# A nanobody against a bacterial rhodanese-related sulfurtransferase

The nanobody covers a stretch of β-strands and neighbouring loops on the target, a bacterial rhodanese-related sulfurtransferase. This surface mixes hydrophobic side chains with polar and charged ones, many of them acidic. All structures and binding outcomes here are computational estimates, and none has been measured.

Target sequence: MTDDNLSWLSRWYLAQCDGDWEHSHGVTIGTLDNPGWWLRIDLSGTPMEGRAFARVEHGEPSSDLDEWQLTGSWWVAQVKGGTFEVACGPLDLVAAVGVFRRWVATLA

Starting nanobody: EVQLVESGGGLVQAGGSLRLSCAASGSISGALQMGWYRQAPGKQRVVVASIIGELLTVYSNSVKGRFTISRDNAKNTVYLQMNSLKPEDTAVYYCWLRDAYRRNYWGQGTQVTVSS

The predicted pose of the binder on its target:
């Protein structure tokens, strides 16, 4: 059985909601000025707080608006200041959520 | 509401350097994206450099390798270090910020003039 990464993220978010966390923290998804997505997840008060994350880089982000159409798949993710961040190409949002999901799966 | 004030512009000879500063009236630590645009006389305003969260920087090809964007959250300031300046870099440079609620803010601009 496979569930998609956005459904998984929705359930992960609900699991953090305890009547308090969701009023100060959350998940933010938006589009970039260059074609792409940005995802930010507050880790404070979650099981992932303080856990190590090695920066992930896949592909090469566009560095030029005139050439963005030539950019293949890409994503870059890190944890800094208690926040998981990932940026990705316009077709890569599901893969970007997958980076977070795989990290959460390392909880043992 | 965030107000952005640019400084550091001026006249410089080709090959020279300038550092632009963009002071924000409020915290930039949660900003979604920040950057610099420029508008040369008679041309459209175009992006020069951008910071995405605290994650990565991107540059237009015309400035890559010569310009560096950075941020200092403690000072609520974004910088553009401009090296190896060319006459075609002559423009009004605008600071830009998108906050956590996706509202866009622009500075009033600072003139950079590069003489040959």
């Amino acid at each position: 059985m496979t569930d998609d990464n956005l459904s998984w993220l929705s359930r992960w978010y609900l699991a953090q909601c305890d009547g308090d966390w969701e009023h100060s923290h959350g998940v933010t998804i938006g589009t970039l000025d260059n074609p792409g997505w940005w995802l930010r997840i507050d880790l404070s008060g979650t099981p992932m707080e303080g856990r190590a994350f090695a920066r992930v880089e896949h592909g090469e982000p566009s560095s030029d608006l005139d050439e963005w159409q030539l950019t293949g798949s890409w994503w870059v993710a890190q944890v800094k200041g208690g926040t998981f961040e990932v940026a990705c190409g316009p077709l890569d949002l599901v893969a970007a959520v997958g980076v977070f999901r795989r990290w959460v799966a390392t909880l043992a | 509401e965030v107000q952005l004030v640019e400084s550091g512009g001026g006249l410089v000879q080709a090959g020279g350097s300038l550092r632009l500063s963009c002071a924000a009236s409020g915290s930039i630590s949660g900003a979604l994206q920040m950057g610099w645009y420029r508008q040369a006389p008679g041309k459209q305003r175009v992006v020069v450099a951008s910071i995405i969260g605290e994650l990565l920087t991107v540059y237009s090809n015309s400035v890559k390798g010569r310009f560096t964007i950075s941020r200092d959250n403690a000072k609520n300031t974004v910088y553009l270090q401009m090296n190896s300046l060319k006459p075609e870099d002559t423009a009004v440079y605008y600071c830009w910020l998108r906050d956590a609620y996706r509202r866009n803010y622009w500075g009033q601009g600072t003139q950079v003039t590069v003489s040959s």

Numbering is sequential along each chain and follows no antibody scheme. Each variant carries one mutation in the binder and is compared with the baseline, the best design up to that point.

## CDR2 and the target's strands

Gly53Gln is expected to lower affinity sharply. The glycine only grazes target Trp38 and Glu85, and with glutamine there is no reliable pose. The turn may lack room for a side chain, or need a backbone conformation that glycine adopts most easily.

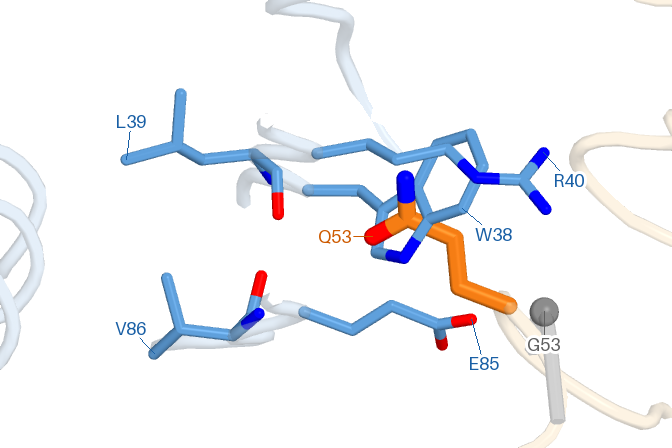
Gly53Gln laid onto the earlier pose near target Trp38, Arg40 and Glu85, with the old side chain gray, the new one orange and target residues blue. The close-ups each come from a single predicted structure, whose polar contacts are dashed; a bond that most other predictions lack is treated as absent in the text.

For Leu55Glu, the predicted consequence is a large loss of binding. The leucine lies across target Val76, Ala77, Gln78, Glu85, Val86 and Ala87, and its backbone hydrogen-bonds to target Arg55. The variant cannot be placed confidently, plausibly because it puts a carboxylate on a largely nonpolar patch beside another acid.

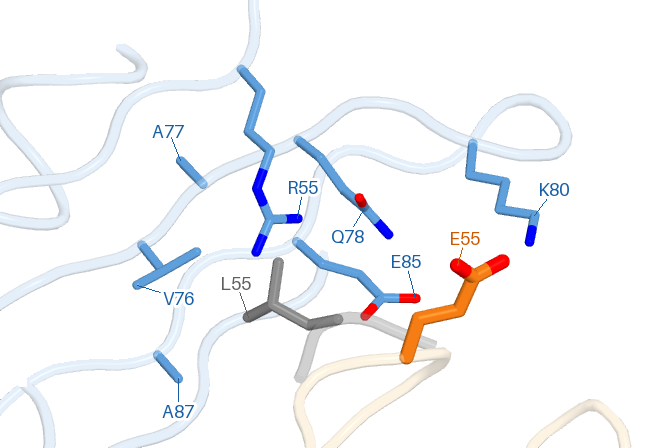
Leu55Glu laid onto the earlier pose, with target Arg55, Val76, Gln78, Glu85 and Ala87.

Tyr59Ser is probably a wash. The tyrosine brushes target Ser63 and Asp64, while the serine variant makes a backbone hydrogen bond to Ser63. The ring seems to contribute little in this pose, and the tyrosine stays.

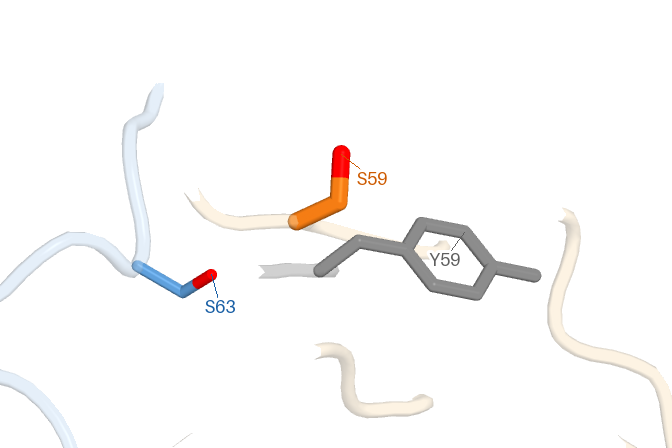
Tyr59Ser beside target Ser63.

The Ile52Met variant is predicted to underperform the baseline. Isoleucine packs against target Leu32 and Trp38, whereas methionine yields no dependable pose. Both are hydrophobic, so the compact, branched shape of isoleucine may matter too.

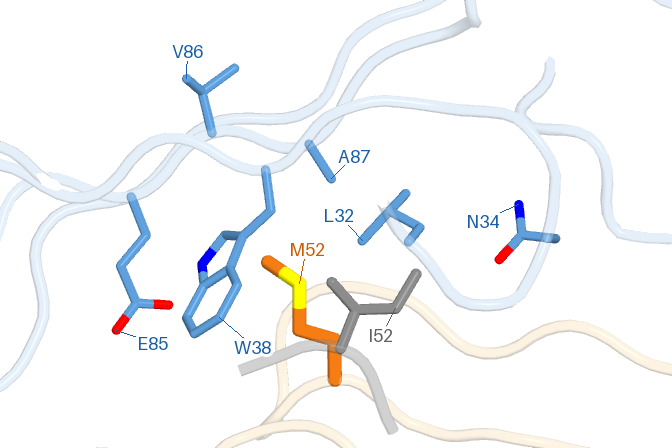
Ile52Met with target Leu32, Trp38 and Ala87.

Swapping in Ile52Tyr should also make a weaker binder, and again the pose is uncertain. An aromatic ring might seem a natural partner for target Trp38, but it is probably too bulky for the space isoleucine fills.

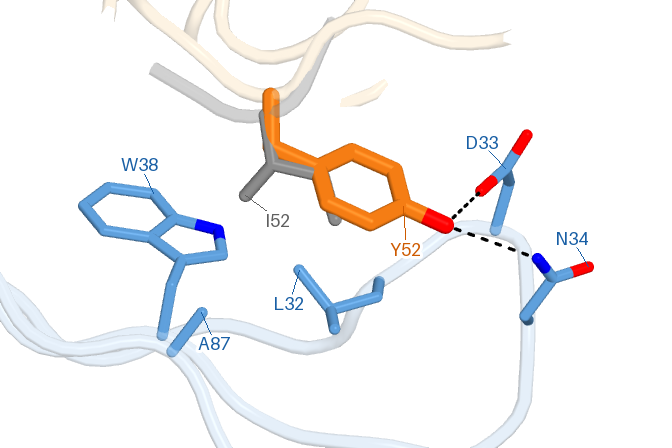
Ile52Tyr with target Leu32, Asp33 and Trp38.

## CDR3 at the target's Asp33

Arg98Lys is expected to raise affinity. The arginine hydrogen-bonds to the backbone of target Thr31, while the lysine packs against target Asp33 instead. Binder Glu54 loses a backbone hydrogen bond to target Glu85, and binder Leu56 loses contact with target Val76. The packing on Asp33 may outweigh these losses, and the variant becomes the baseline.

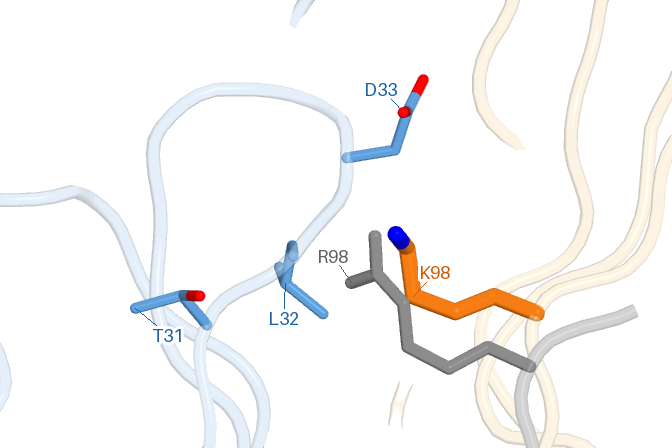
Arg98Lys with target Thr31, Leu32 and Asp33.

## Along the length of CDR2

Leu55Phe brings a predicted gain in binding and is carried forward. The pose shifts, so that the ring leaves the leucine's patch around target Val76 and Ala87 and lies against Gln78, Val79, Lys80, Thr83 and Glu85, with a backbone hydrogen bond to Glu85. A broad ring plausibly suits the aliphatic stems of these side chains.

The shift also reaches the framework, where binder Gln44 hydrogen-bonds to target Asp66, Val46 packs on target Ser63, and Val47 makes a backbone hydrogen bond to that serine. CDR1 gives up contacts with target Asp33, Asn34 and Trp38. The benefit may therefore belong to the whole rearrangement.

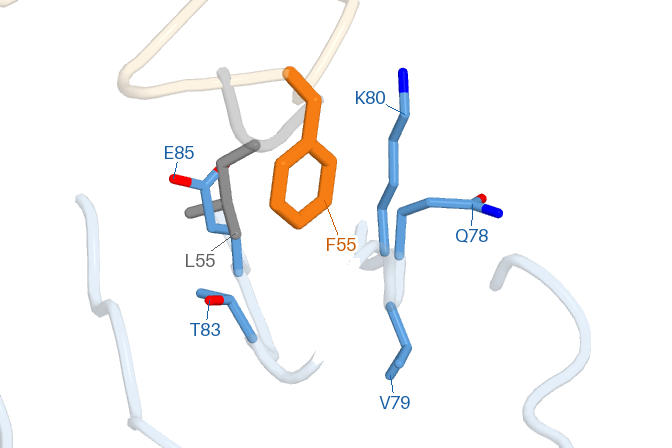
Leu55Phe with the old binder laid onto the new pose, beside target Gln78, Val79, Lys80, Thr83 and Glu85.

Ile52Thr is a probable impairment, and a large one, with no trustworthy pose. Threonine keeps the β-branch but offers target Leu32 and Trp38 a smaller, more polar surface. Together with methionine and tyrosine, it suggests that this spot needs both the shape and the hydrophobicity of isoleucine.

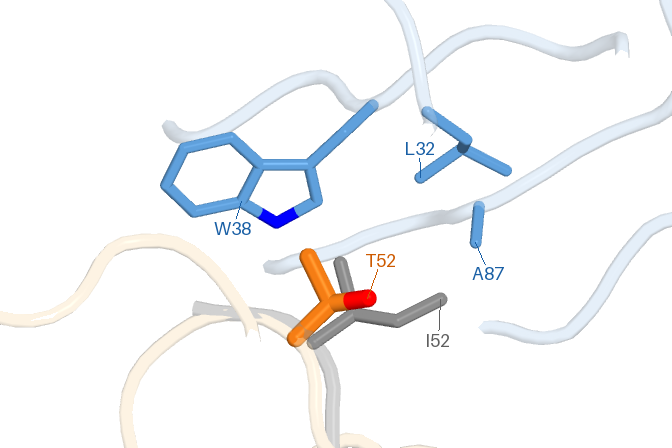
Ile52Thr with target Leu32, Trp38 and Ala87.

The Leu56His variant is predicted to bind far less well than the baseline. In the shifted pose, Leu56 occupies much of the patch that Leu55 once held, covering target Val76, Ala77, Glu85, Val86 and Ala87, with a backbone hydrogen bond to Glu85. Histidine gives no settled pose, and its flat, polar ring is presumably a poor fit there.

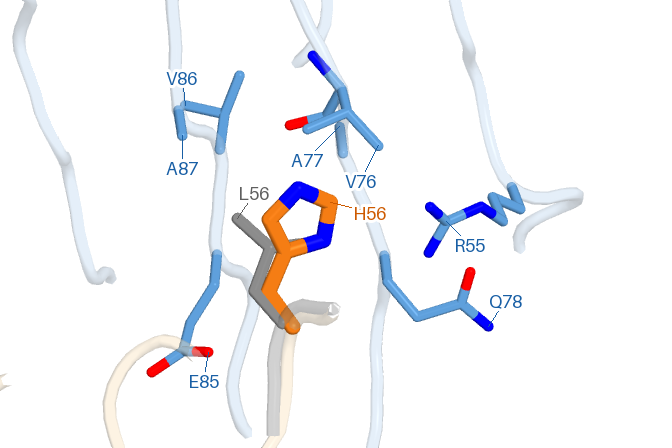
Leu56His laid onto the earlier pose, with target Val76, Ala77, Glu85, Val86 and Ala87.

Introducing Tyr59Lys should leave a much weaker binder. The tyrosine now just skims target Pro61, and the lysine finds no consistent partner. Binder Val47 loses its backbone hydrogen bond to target Ser63, although an unfavorable approach between binder Glu54 and target Glu85 also disappears. These contacts hardly explain so large a drop, especially as serine was tolerated in the earlier pose.

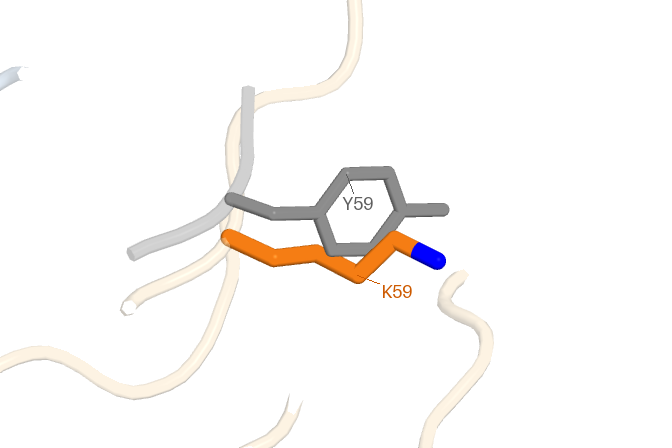
Tyr59Lys, with no target residue close enough to be drawn.

Gly53Asn is expected to lower affinity. The binder adopts a different pose, in which the asparagine lightly touches target Leu32, Asp33, Asn34 and Gln69, in place of the glycine's slight contact with Trp38 and Glu85. As with glutamine, a side chain here seems hard to accommodate.

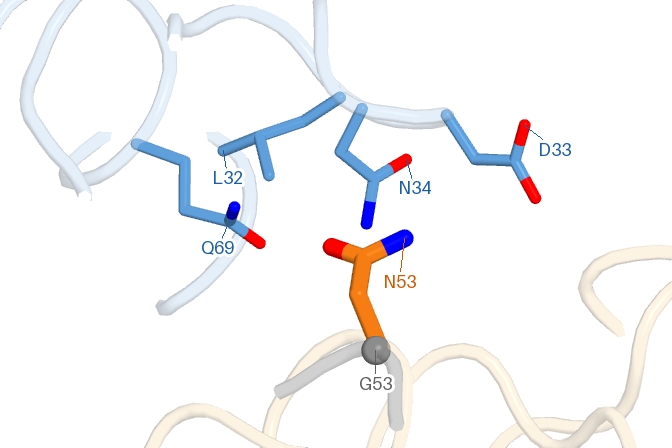
Gly53Asn with the old binder laid onto the new pose, near target Leu32, Asp33, Asn34 and Gln69.

## The Asp33 loop and the strand patch

For Lys98Tyr, the prediction is a gain in binding, and this variant becomes the baseline. In the current pose the lysine both packs on target Asp33 and forms a salt bridge with it. Tyrosine keeps only the packing, so a positive charge appears dispensable. Binder Gln33 regains a hydrogen bond to target Asn34, while Ile52 adds contact with target Ala87 and Leu56 with target Gln78. The ring may help the whole interface seat more closely.

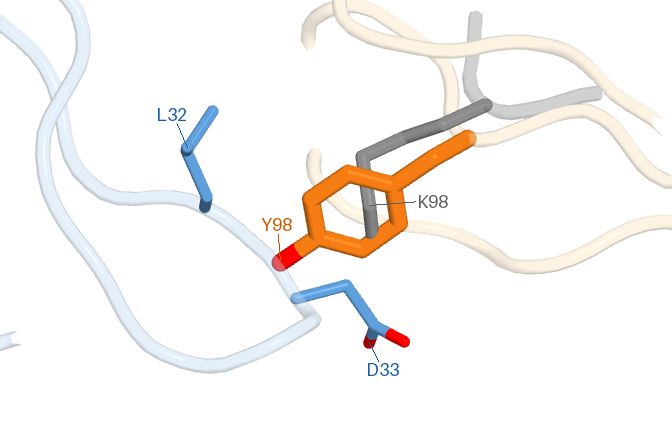
Lys98Tyr with target Leu32 and Asp33.

Phe55Val is likely to impair binding severely. Valine retains the backbone hydrogen bond to target Glu85 and the packing on Lys80 and Glu85, but loses Gln78, Val79 and Thr83. Binder Glu54 also loses its salt bridge with target Arg40. Valine is presumably too short to span this surface.

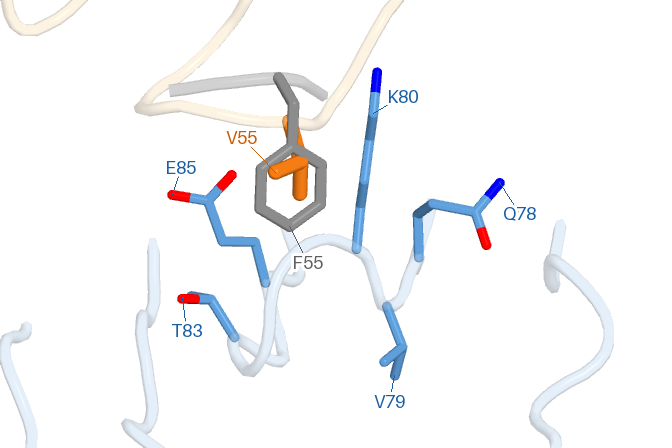
Phe55Val with target Gln78, Val79, Lys80, Thr83 and Glu85.

The Leu56Gly variant is predicted to fall far below the baseline. It removes the side chain that covers target Val76 to Gln78 and Glu85 to Ala87, and no convincing pose remains. Glycine could in principle still make the backbone hydrogen bond to Glu85, so this result, like that for histidine, points to the leucine's nonpolar packing.

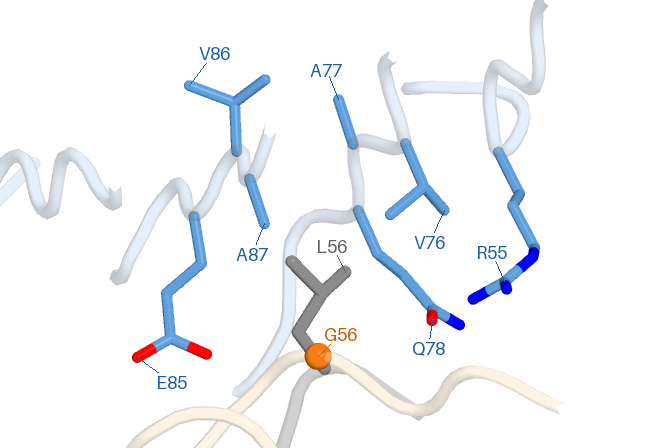
Leu56Gly laid onto the earlier pose, with target Val76, Ala77, Gln78, Glu85, Val86 and Ala87.

## CDR3 at the target's Thr31, and CDR1

Swapping in Arg102Lys should give an equally good binder. Both residues hydrogen-bond to the backbone and side chain of target Thr31, so either long donor seems to serve. Binder Leu32 gains packing on target Leu32 and Trp38, and Tyr98 on target Leu32, without evident benefit. The arginine is kept.

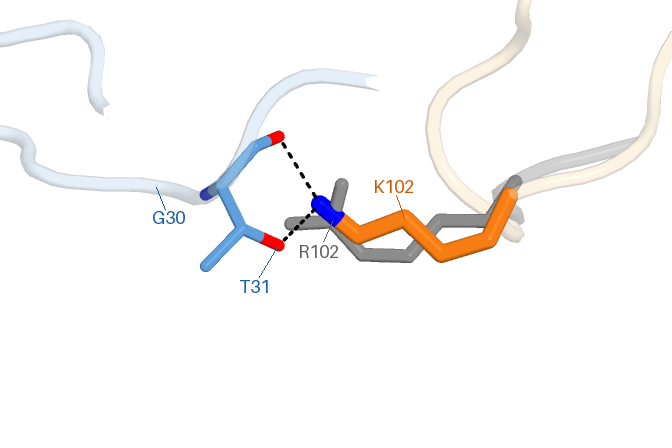
Arg102Lys with target Gly30 and Thr31.

Ser29Ala is expected to leave affinity intact. Neither residue at this CDR1 position makes a persistent contact with the target, and the baseline is unchanged.

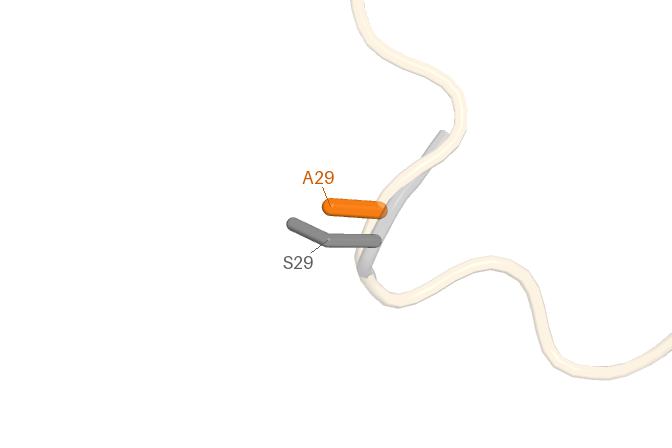
Ser29Ala, with no target residue near enough to be drawn.

Arg102Thr comes out as a predicted loss of binding. Threonine makes neither hydrogen bond to target Thr31, probably because it cannot reach. Binder Leu32 again picks up target Leu32 and Trp38, and Val46 packs on target Asp64, but these additions apparently do not compensate.

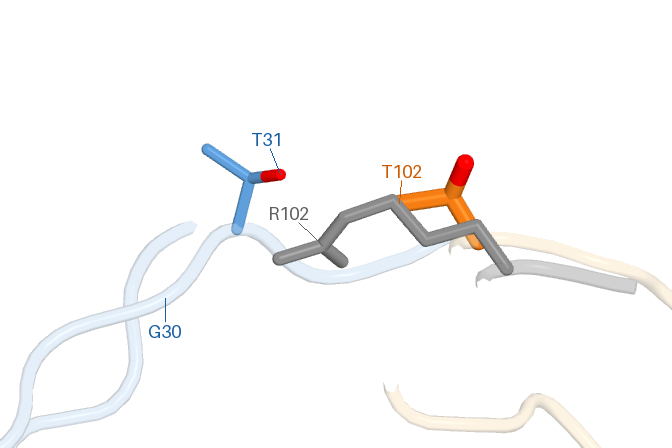
Arg102Thr with target Gly30 and Thr31.

## The complex as a whole

The best design carries Leu55Phe and Arg98Tyr, the latter reached by way of lysine. It is predicted to bind far better than the starting nanobody, though the modelled interface is only moderately confident.

Final nanobody: EVQLVESGGGLVQAGGSLRLSCAASGSISGALQMGWYRQAPGKQRVVVASIIGEFLTVYSNSVKGRFTISRDNAKNTVYLQMNSLKPEDTAVYYCWLYDAYRRNYWGQGTQVTVSS

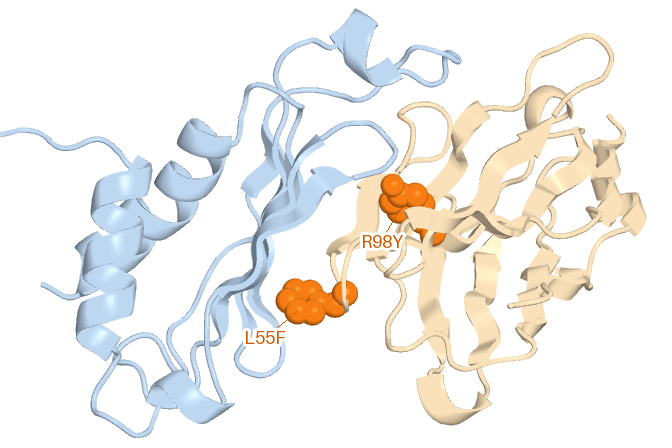
The whole final complex, with the target pale blue, the binder pale orange and the side chains that differ from the start as orange spheres.

## What this surface asks of a binder

The predictions favor a hydrophobic CDR2 laid against the target's strands. That means isoleucine at binder position 52 against target Leu32, Trp38 and Ala87, phenylalanine at 55 across target Gln78 to Lys80, Thr83 and Glu85, and leucine at 56 on the patch around target Val76 and Ala87. Glycine is preferred at 53. Binder Glu54 pairs with target Arg40, though it was never varied.

In CDR3, the predictions favor tyrosine at 98 against target Asp33, and a long hydrogen-bond donor, arginine or lysine, at 102 to reach target Thr31. Position 29 tolerates alanine, and 59 tolerated serine in the starting pose. They argue against a side chain at 53, a longer, bulkier or more polar residue at 52, an acidic or short one at 55, histidine or glycine at 56, lysine at 59, and a short side chain at 102.